Scientist: How does an antibody grip a surface that is partly greasy and partly charged? This site on a bacterial HicA family toxin, from a type II toxin-antitoxin system, combines hydrophobic helix faces, a polar turn and an acidic chain end.

The target: MRRRHQRTLERMRAVPTPADIRWAEIASLLNALGVVLVERAGSRVQLVKGSDSIVVHKPHPSPETRRETVRDILRFIERIEG

The starting Fv: VH: QVQLVQSGAEVKKPGESVKVSCKASGYISTLYRIHWVRQAPGQGLEWMGWIRPADGKTQYNEKFKGRVTITADKSTSTAYMELSSLRSEDTAVYYCARLSRHDAYWGQGTTVTVSS VL: DIQMTQSPSSLSASVGDRVTITCKASQNINNYLAWYQQKPGKAPKLLISSASSLQSGVPSRFSGSGSGTDFTLTISSLQPEDFATYFCQQNNNNSRTFGQGTKVEIK

Predicted structure:
């Protein structure tokens, strides 16, 4: 568990941002960080921790997460971790 | 359970250096910065700096820049703070801490006494 | 640099008193303000995050309010275990600037 979340974060931080990170891997990391994932209309998912939140689109139909979304989520993680 | 366990008390003379360790457990240590904060007897809390263990990036309080070095060993989940050119006013309890916007975890503190 | 100023530096109070401690930031920190309690010989304990969010296991007599630059910690009815030093801390940026502390003493 610890090892796979560490690897997911390292991949999200890679330059250039990978195109092959699966949404499920990112969702698992977010849950381990105490982020609540709230499904909204369409493919939107709200990521919530305390008073901090963002809305992103989860991938469809492919399981891979768009590079732009990976970068947005990484910025959110760094905002909540300080 | 998140734990930060620090090395034991140190007694030093002026001009020497001290290196305090902080071993993290119970969480993914590379996801979080480790902060160092000190407290002189009867005084407030003074932030010294942080390290991000994933890539070794640091930021230091300008007051300590040039005298403090913060490092980390990912393989042992251990961060270190080294303070050089010690003076009597560096006598304090030194804490490592994980300080996010939503939670906080502190080590037990390490007393460093600097006396001639 | 964000500077944090607490008031008062110390106060004397009795069990049952309402205690109010203030913290002023030198610039807007939104709600990124934490309150800590520290007892002698112990590490600080987080009471409140994000200005008003009570941590799990912290008694409801503790409350926090404010945003921007002016923040308040209130203890509605002081208990014997509440005699301690209290600190505010900003986390609007990557540093962790603390207020100078407020010592709450037995009257």
């Amino acid at each position: 568990m610890r090892r796979r979340h560490q690897r997911t974060l390292e991949r999200m931080r890679a330059v250039p941002t990978p195109a092959d990170i699966r949404w499920a891997e990112i969702a698992s990391l977010l849950n381990a960080l105490g982020v609540v994932l709230v499904e909204r209309a369409g493919s939107r998912v709200q990521l919530v921790k305390g008073s901090d939140s963002i809305v992103v689109h989860k991938p469809h139909p492919s399981p891979e997460t768009r590079r732009e979304t990976v970068r947005d989520i990484l910025r959110f993680i760094e905002r909540i971790e300080g | 359970q998140v734990q930060l366990v620090q090395s034991g008390a140190e007694v030093k003379k002026p001009g020497e250096s001290v290196k305090v360790s902080c071993k993290a457990s119970g969480y993914i240590s590379t996801l979080y910065r480790i902060h160092w904060v000190r407290q002189a007897p009867g005084q407030g809390l003074e932030w010294m700096g942080w390290i991000r263990p994933a890539d070794g990036k640091t930021q230091y309080n300008e007051k300590f820049k040039g005298r403090v070095t913060i490092t980390a060993d990912k393989s042992t989940s251990t961060a270190y703070m080294e303070l050089s050119s010690l003076r009597s006013e560096d006598t304090a309890v030194y804490y490592c801490a994980r300080l996010s916007r939503h939670d906080a975890y502190w080590g037990q503190g390490t007393t460093v006494t600097v006396s001639s | 640099d964000i500077q944090m100023t607490q008031s008062p530096s110390s106060l004397s109070a009795s069990v049952g008193d309402r205690v109010t401690i203030t913290c002023k930031a030198s610039q807007n920190i939104n709600n990124y303000l934490a309150w800590y309690q520290q007892k002698p010989g112990k590490a600080p304990k987080l009471l409140i995050s994000s200005a008003s969010s009570l941590q799990s296991g912290v008694p409801s007599r503790f409350s926090g309010s404010g945003s921007g630059t002016d923040f308040t910690l209130t203890i509605s009815s002081l208990q014997p275990e509440d005699f301690a030093t209290y600190f505010c801390q900003q986390n609007n940026n990557n540093s962790r600037t603390f207020g100078q502390g407020t010592k709450v003493e037995i009257k």

Colleague: It needs to cover the nonpolar patches while giving buried polar groups a partner. All the structures and binding effects here come from computer prediction, with no laboratory measurement. H: and L: mark the binder's heavy and light chains, unprefixed residues are the target's, and numbering runs sequentially along each chain. Each mutant is compared with the parent sequence, the best design so far.

Scientist: H:Thr30, in the first heavy-chain loop, rests against target Gln6. Does H:T30P reduce affinity?

Colleague: No, predicted affinity is steady, so the parent sequence stays. Proline meets Leu9 instead. H:Leu31 trades Leu33 for Arg13 and Glu78, H:Tyr27 reaches Met1, and H:Tyr32 leaves Glu81. The gains and losses probably cancel.

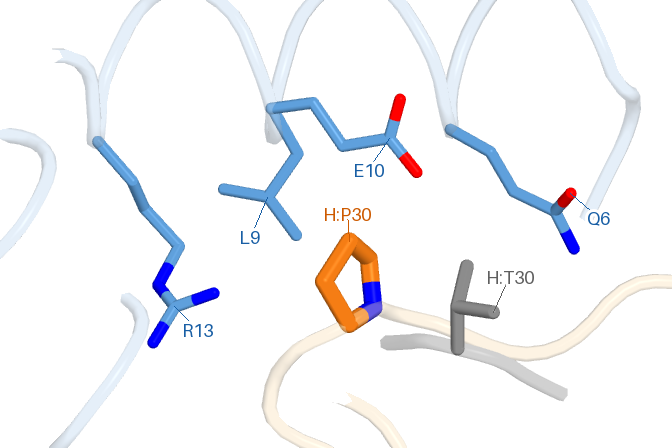
H:T30P near target Gln6, Leu9, Glu10 and Arg13, with the old side chain gray, the new one orange and target residues blue. These views use one predicted model apiece and draw its polar contacts as dashes; the text follows the consensus of the predictions, so the two can differ.

Scientist: In the same loop, H:Ile28 lies against Arg2, His5 and Gln6, while H:Arg33 touches Gly82 and hydrogen-bonds to its backbone. Up, down or flat after H:I28L with H:R33G?

Colleague: Flat, as modelled, so neither is kept. Leucine touches His5, Gln6 and Leu33, which H:Leu31 releases, and H:Tyr27 picks up Arg2 and His5. Glycine bonds to Gly82 through its own backbone, perhaps compensating for the missing arginine.

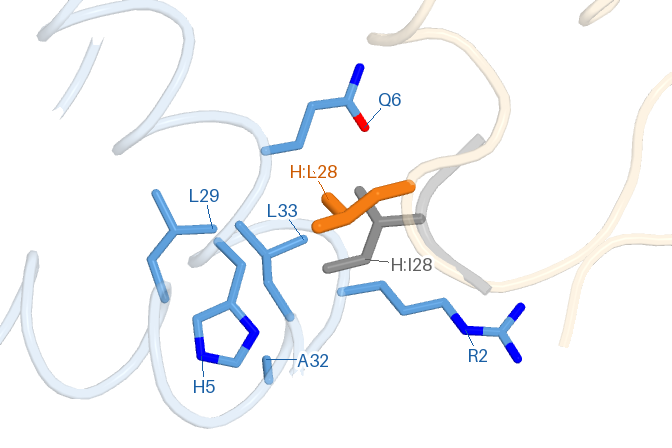
H:I28L among target Arg2, His5, Gln6, Leu29, Ala32 and Leu33.

Scientist: H:His102, in the third heavy-chain loop, touches Lys49 and hydrogen-bonds to its backbone and to Asp52. L:Ser50, in the second light-chain loop, grazes Ser51. Will the target be bound less tightly after H:H102Y with L:S50N?

Colleague: No, about equally tightly in the prediction, and the pair is dropped. Tyrosine keeps those bonds, adds one to the Asp52 backbone and reaches Gly50 and Ile80. H:Arg101 gains a salt bridge to Asp52, while the asparagine finds no lasting partner. The extra contacts don't explain the unchanged result.

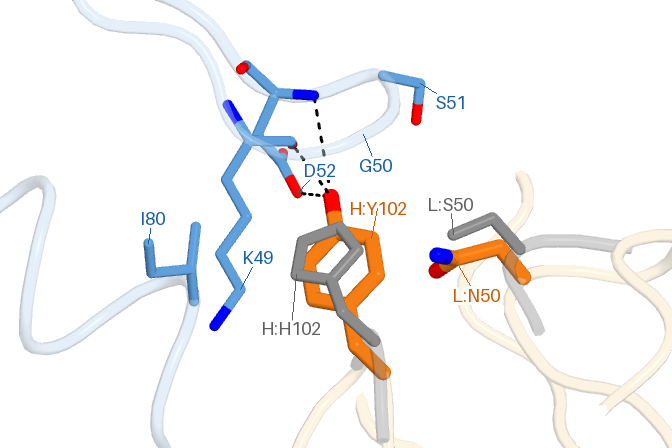
H:H102Y and L:S50N beside target Lys49, Gly50, Ser51, Asp52 and Ile80.

Scientist: L:Asn31, in the first light-chain loop, hydrogen-bonds to Ser51. How do you evaluate L:N31H?

Colleague: It has no discernible effect on computed affinity and isn't adopted. Histidine makes the same bond, so either polar side chain seems adequate.

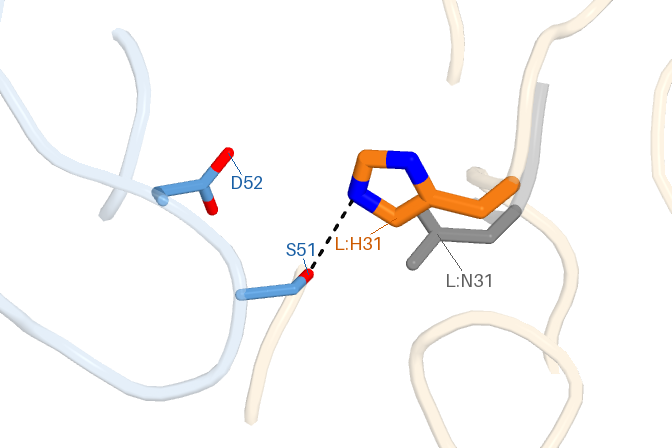
L:N31H next to target Ser51 and Asp52.

Scientist: H:Leu31 nestles against Leu9, Leu29 and Leu33 on the target's helices. Does H:L31T reduce affinity?

Colleague: Yes, predicted affinity decreases, and the change is rejected. The mutant has no reliable binding arrangement to inspect. Threonine is shorter and more polar, and probably covers that leucine patch poorly.

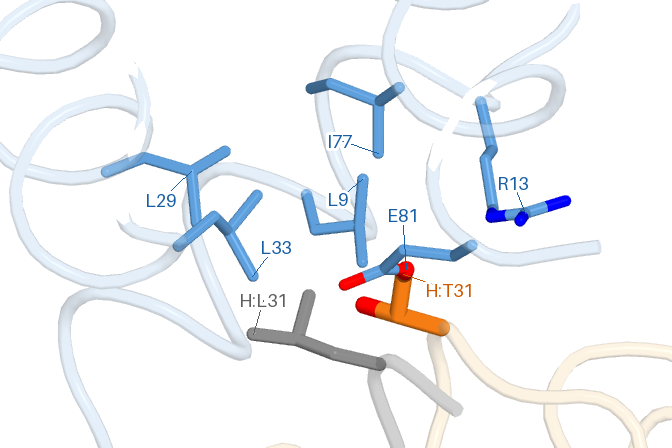
H:L31T with target Leu9, Arg13, Leu29, Leu33, Ile77 and Glu81.

Scientist: Back to H:Ile28, against Arg2, His5 and Gln6. Up, down or flat with H:I28F?

Colleague: Flat by prediction, so isoleucine stays. The ring touches His5, Leu29 and Leu33, and L:Arg96 gains a bond to the Gly82 backbone. But H:Leu31 loses Leu33, so phenylalanine may just be taking over its neighbour's work.

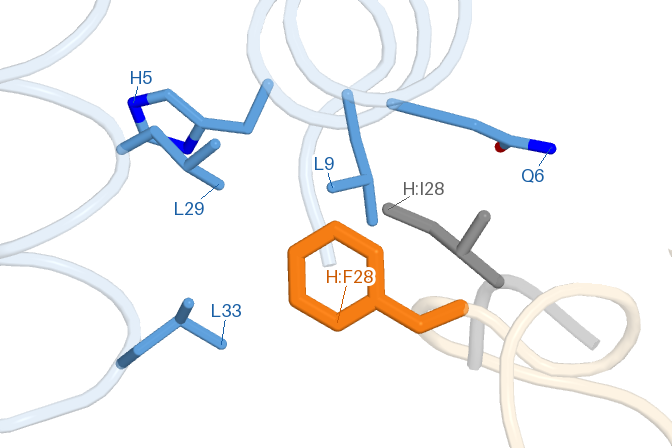
H:I28F with target His5, Gln6, Leu9, Leu29 and Leu33, the old binder overlaid on the new pose.

Scientist: H:Ser100, in the third heavy-chain loop, sits against Glu81. Will binding be less tight after H:S100T?

Colleague: No, it is expected to be just as tight, and serine is retained. Threonine also rests on Glu81, its extra methyl apparently fitting without adding anything.

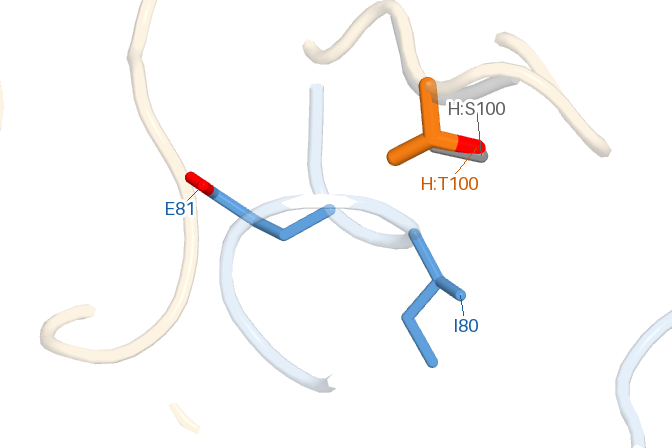
H:S100T beside target Ile80 and Glu81.

Scientist: H:Thr30 touches Gln6, and L:Ser50 only brushes Ser51. What is the effect of H:T30S with L:S50R?

Colleague: Predicted affinity increases greatly, and this becomes the parent sequence. The new serine hydrogen-bonds to Gln6 and the arginine to Ser51. H:Arg98 forms a salt bridge with Glu81, and H:Arg101 bonds backbone to backbone with Glu81 and lies against Gly82, where H:Arg33 loses its packing. Arginine's reach may help seat the binder, but this mutant alone can't apportion the credit.

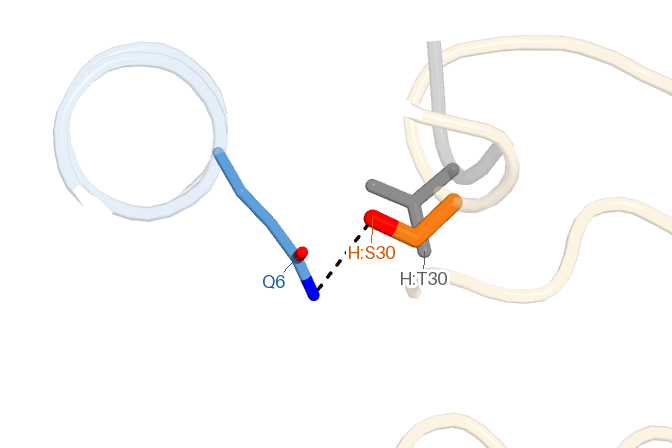
H:T30S beside target Gln6.

Scientist: L:Asn91, in the third light-chain loop, has no consistent contact with the target. Does L:N91D reduce affinity?

Colleague: No, modelled affinity holds steady, and the change is left out. Aspartate makes no lasting contact either, so its charge is probably too distant to matter.

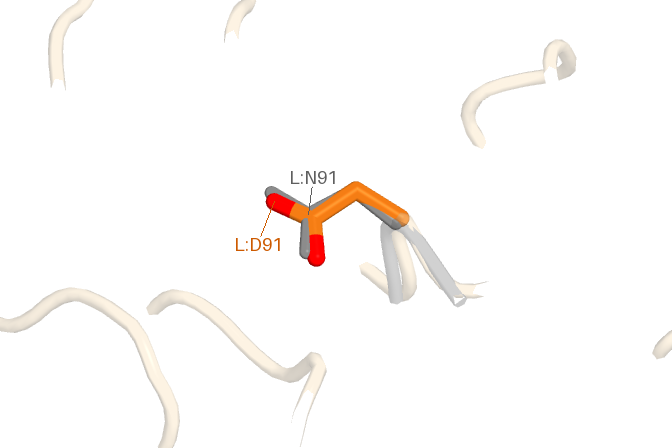
L:N91D, with no target residue near enough to draw.

Scientist: In the first and third heavy-chain loops, H:Tyr27 grazes Arg2 and H:Leu99 grazes Glu81. Up, down or flat for H:Y27H with H:L99Y?

Colleague: Far down in the prediction, so both are discarded. No trustworthy pose emerges. Such faint original contacts don't explain the loss, though either residue might support the shape of its loop.

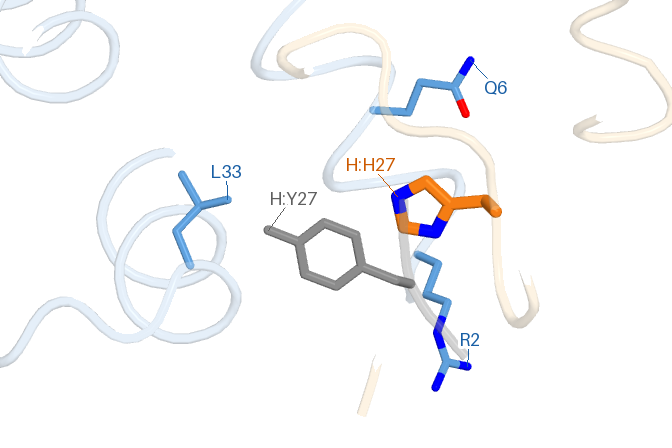
H:Y27H with target Arg2, Gln6 and Leu33, the mutant overlaid on the earlier design's pose.

Scientist: H:Tyr32, in the first heavy-chain loop, contacts Leu33 and Glu81. Will the target be held less tightly after H:Y32W?

Colleague: No, computed binding is about the same, and tyrosine stays. Tryptophan spreads across Leu9, Arg13, Ile77, Glu78 and Glu81 but leaves Leu33. There seems to be room for a larger ring, with no net reward.

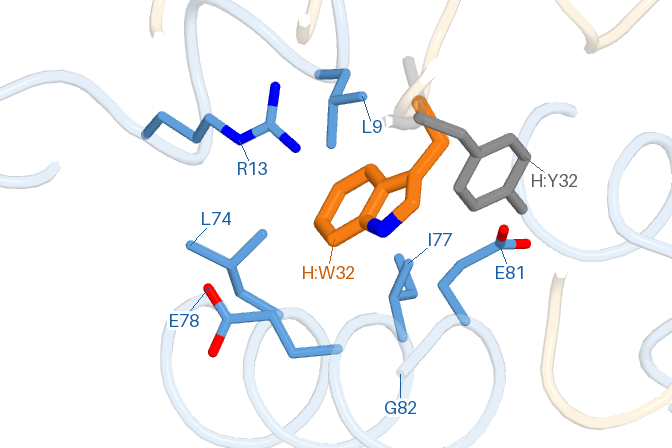
H:Y32W among target Leu9, Arg13, Leu74, Ile77, Glu78, Glu81 and Gly82.

Scientist: L:Arg50 hydrogen-bonds to Ser51, and L:Arg96, in the third light-chain loop, to the backbone of Glu81 and Gly82. How do you assess L:R50K with L:R96L?

Colleague: Predicted affinity decreases sharply, and the parent sequence stands. The model can't place this mutant with confidence. Lysine keeps the charge but lacks arginine's broad hydrogen-bonding head, and leucine's side chain can't donate a bond at all. Either could be responsible.

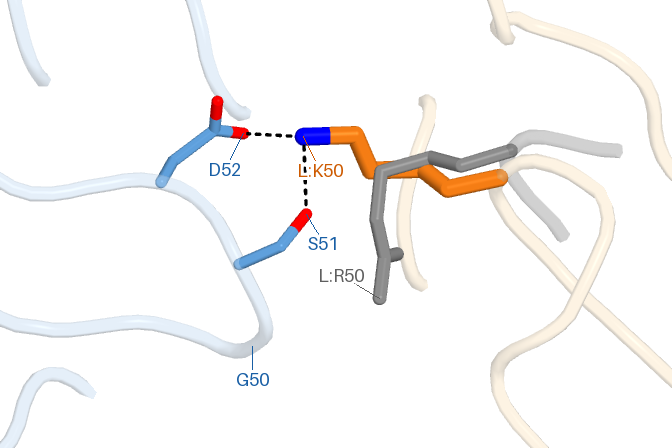
L:R50K near target Gly50, Ser51 and Asp52.

Scientist: H:His102 now lies against Lys49, Asp52 and Ile80, bonding to Asp52. L:Asn94, in the third light-chain loop, just reaches Gly82. Does H:H102I with L:N94Q reduce affinity?

Colleague: Yes, by a wide margin in the prediction, so neither goes forward. There is no dependable pose. Isoleucine lacks the polar ring that histidine and tyrosine offer Asp52, which is a plausible cause, but the longer glutamine could also interfere.

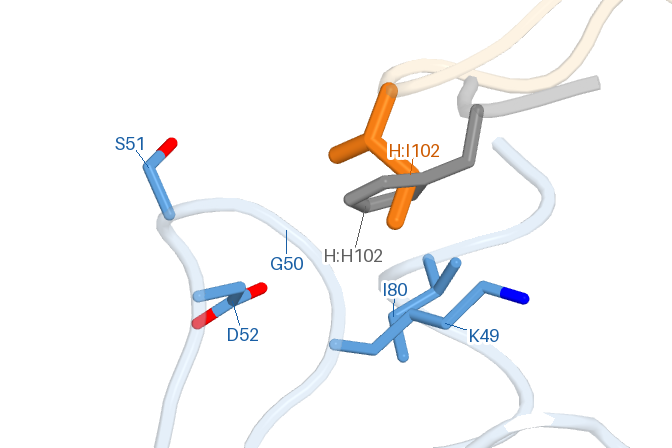
H:H102I beside target Lys49, Gly50, Ser51, Asp52 and Ile80.

Scientist: In this parent sequence, H:Leu31 touches Leu9 and H:Arg33 bonds to the Gly82 backbone. Up, down or flat after H:L31K with H:R33Y?

Colleague: Steeply down, as computed, and the pair is rejected. The binding arrangement becomes uncertain. Lysine would bring charge to a hydrophobic patch, a concern consistent with the threonine result. Tyrosine also adds bulk and removes a positive charge near the acidic chain end, so the blame remains unassigned.

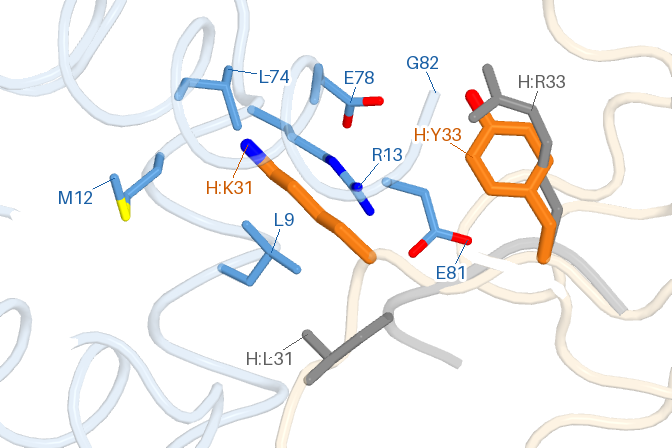
H:L31K and H:R33Y with target Leu9, Met12, Arg13, Leu74, Glu78, Glu81 and Gly82, the mutant overlaid on the earlier design's pose.

Scientist: H:Ile28 rests on His5, and L:Arg96 bonds to the backbone of Glu81 and Gly82. Will binding be less tight after H:I28M with L:R96Q?

Colleague: Yes, it is predicted to be much less tight, so both are set aside. No convincing pose is found. H:Ile28 tolerates other hydrophobic replacements in the starting design, and both mutants lacking L:Arg96 fare badly. That points to the arginine, though it is never changed alone.

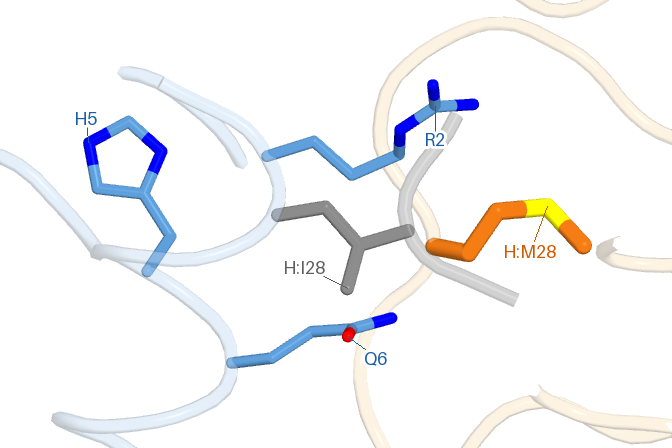
H:I28M near target Arg2, His5 and Gln6.

Scientist: H:Ala54, in the second heavy-chain loop, makes only glancing contact with Arg13. What is your evaluation of H:A54L?

Colleague: Predicted affinity increases, giving a new parent sequence. Leucine lies along Gln6, Leu9 and Glu10, probably covering helix surface that alanine can't reach. H:Arg52 settles against Arg13 despite their like charges, and H:Arg33 takes over the Glu81 salt bridge from H:Arg98.

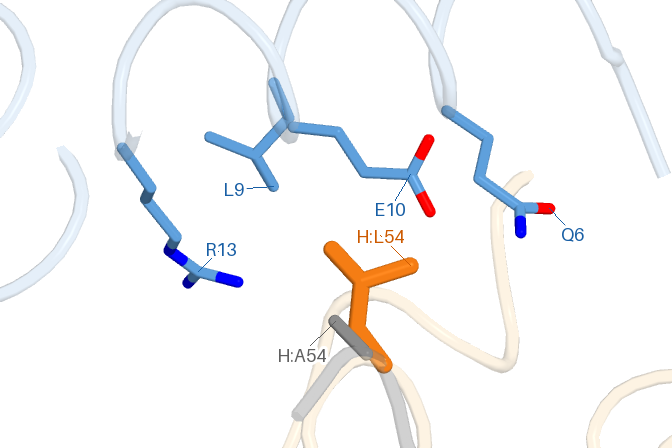
H:A54L against target Gln6, Leu9, Glu10 and Arg13.

Scientist: H:Ser100 still sits against Glu81. Does H:S100G reduce affinity?

Colleague: Yes, modelled affinity decreases, so serine remains. Glycine scarcely reaches Glu81. H:Arg101 now touches that residue but loses a backbone bond to Ile80, L:Arg50 loses its bond to Ser51, and H:Arg98 comes near the like-charged Lys49. Since threonine is tolerated, a small side chain probably fills space and steadies the loop.

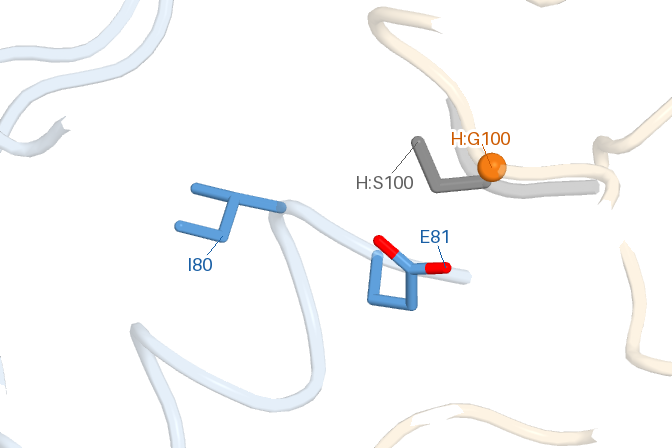
H:S100G next to target Ile80 and Glu81.

Scientist: H:Ser30 hydrogen-bonds to Gln6. Up, down or flat with H:S30T?

Colleague: Up in the prediction, and it becomes the parent sequence. Threonine keeps the bond and also packs against Gln6, probably through its methyl group. Since this restores the starting residue, L:S50R likely drives the earlier paired gain, although H:Leu54 has since altered the surroundings.

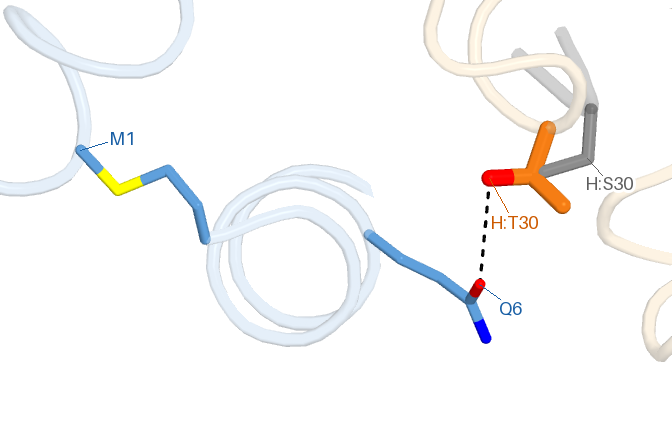
H:S30T near target Met1 and Gln6.

Scientist: Which design comes out best overall?

Colleague: This latest one, which differs from the start only by H:A54L and L:S50R. It is predicted to bind far better, with a confidently modelled interface.

Its sequence: VH: QVQLVQSGAEVKKPGESVKVSCKASGYISTLYRIHWVRQAPGQGLEWMGWIRPLDGKTQYNEKFKGRVTITADKSTSTAYMELSSLRSEDTAVYYCARLSRHDAYWGQGTTVTVSS VL: DIQMTQSPSSLSASVGDRVTITCKASQNINNYLAWYQQKPGKAPKLLISRASSLQSGVPSRFSGSGSGTDFTLTISSLQPEDFATYFCQQNNNNSRTFGQGTKVEIK

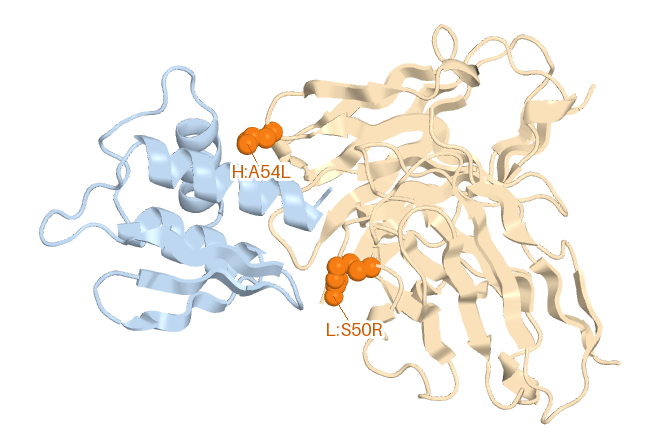
The final complex, with the target pale blue, the binder pale orange and side chains that differ from the start as orange spheres.

Scientist: So what does this target want from a binder?

Colleague: On the helices, the predictions favor hydrophobic cover: H:Leu31 on Leu9, Leu29 and Leu33, H:Leu54 along Gln6, Leu9 and Glu10, and H:Thr30 both bonding to and packing against Gln6. H:Ile28 and H:Tyr32 accept other bulky, largely nonpolar residues without benefit.

At the polar turn, they favor L:Arg50 reaching Ser51 and a hydrogen-bonding ring such as H:His102 facing Asp52. At the chain end, they favor hydrogen-bond donors around Glu81 and Gly82, supplied by H:Arg33, H:Arg101, L:Asn94 and L:Arg96, with a small side chain like H:Ser100 alongside.

They argue against a short polar residue in place of H:Leu31 and glycine in place of H:Ser100. Less certainly, because the evidence comes from paired changes, they discourage a charge replacing H:Leu31, the loss of L:Arg96, an aliphatic residue replacing H:His102, and altering H:Tyr27 and H:Leu99 together.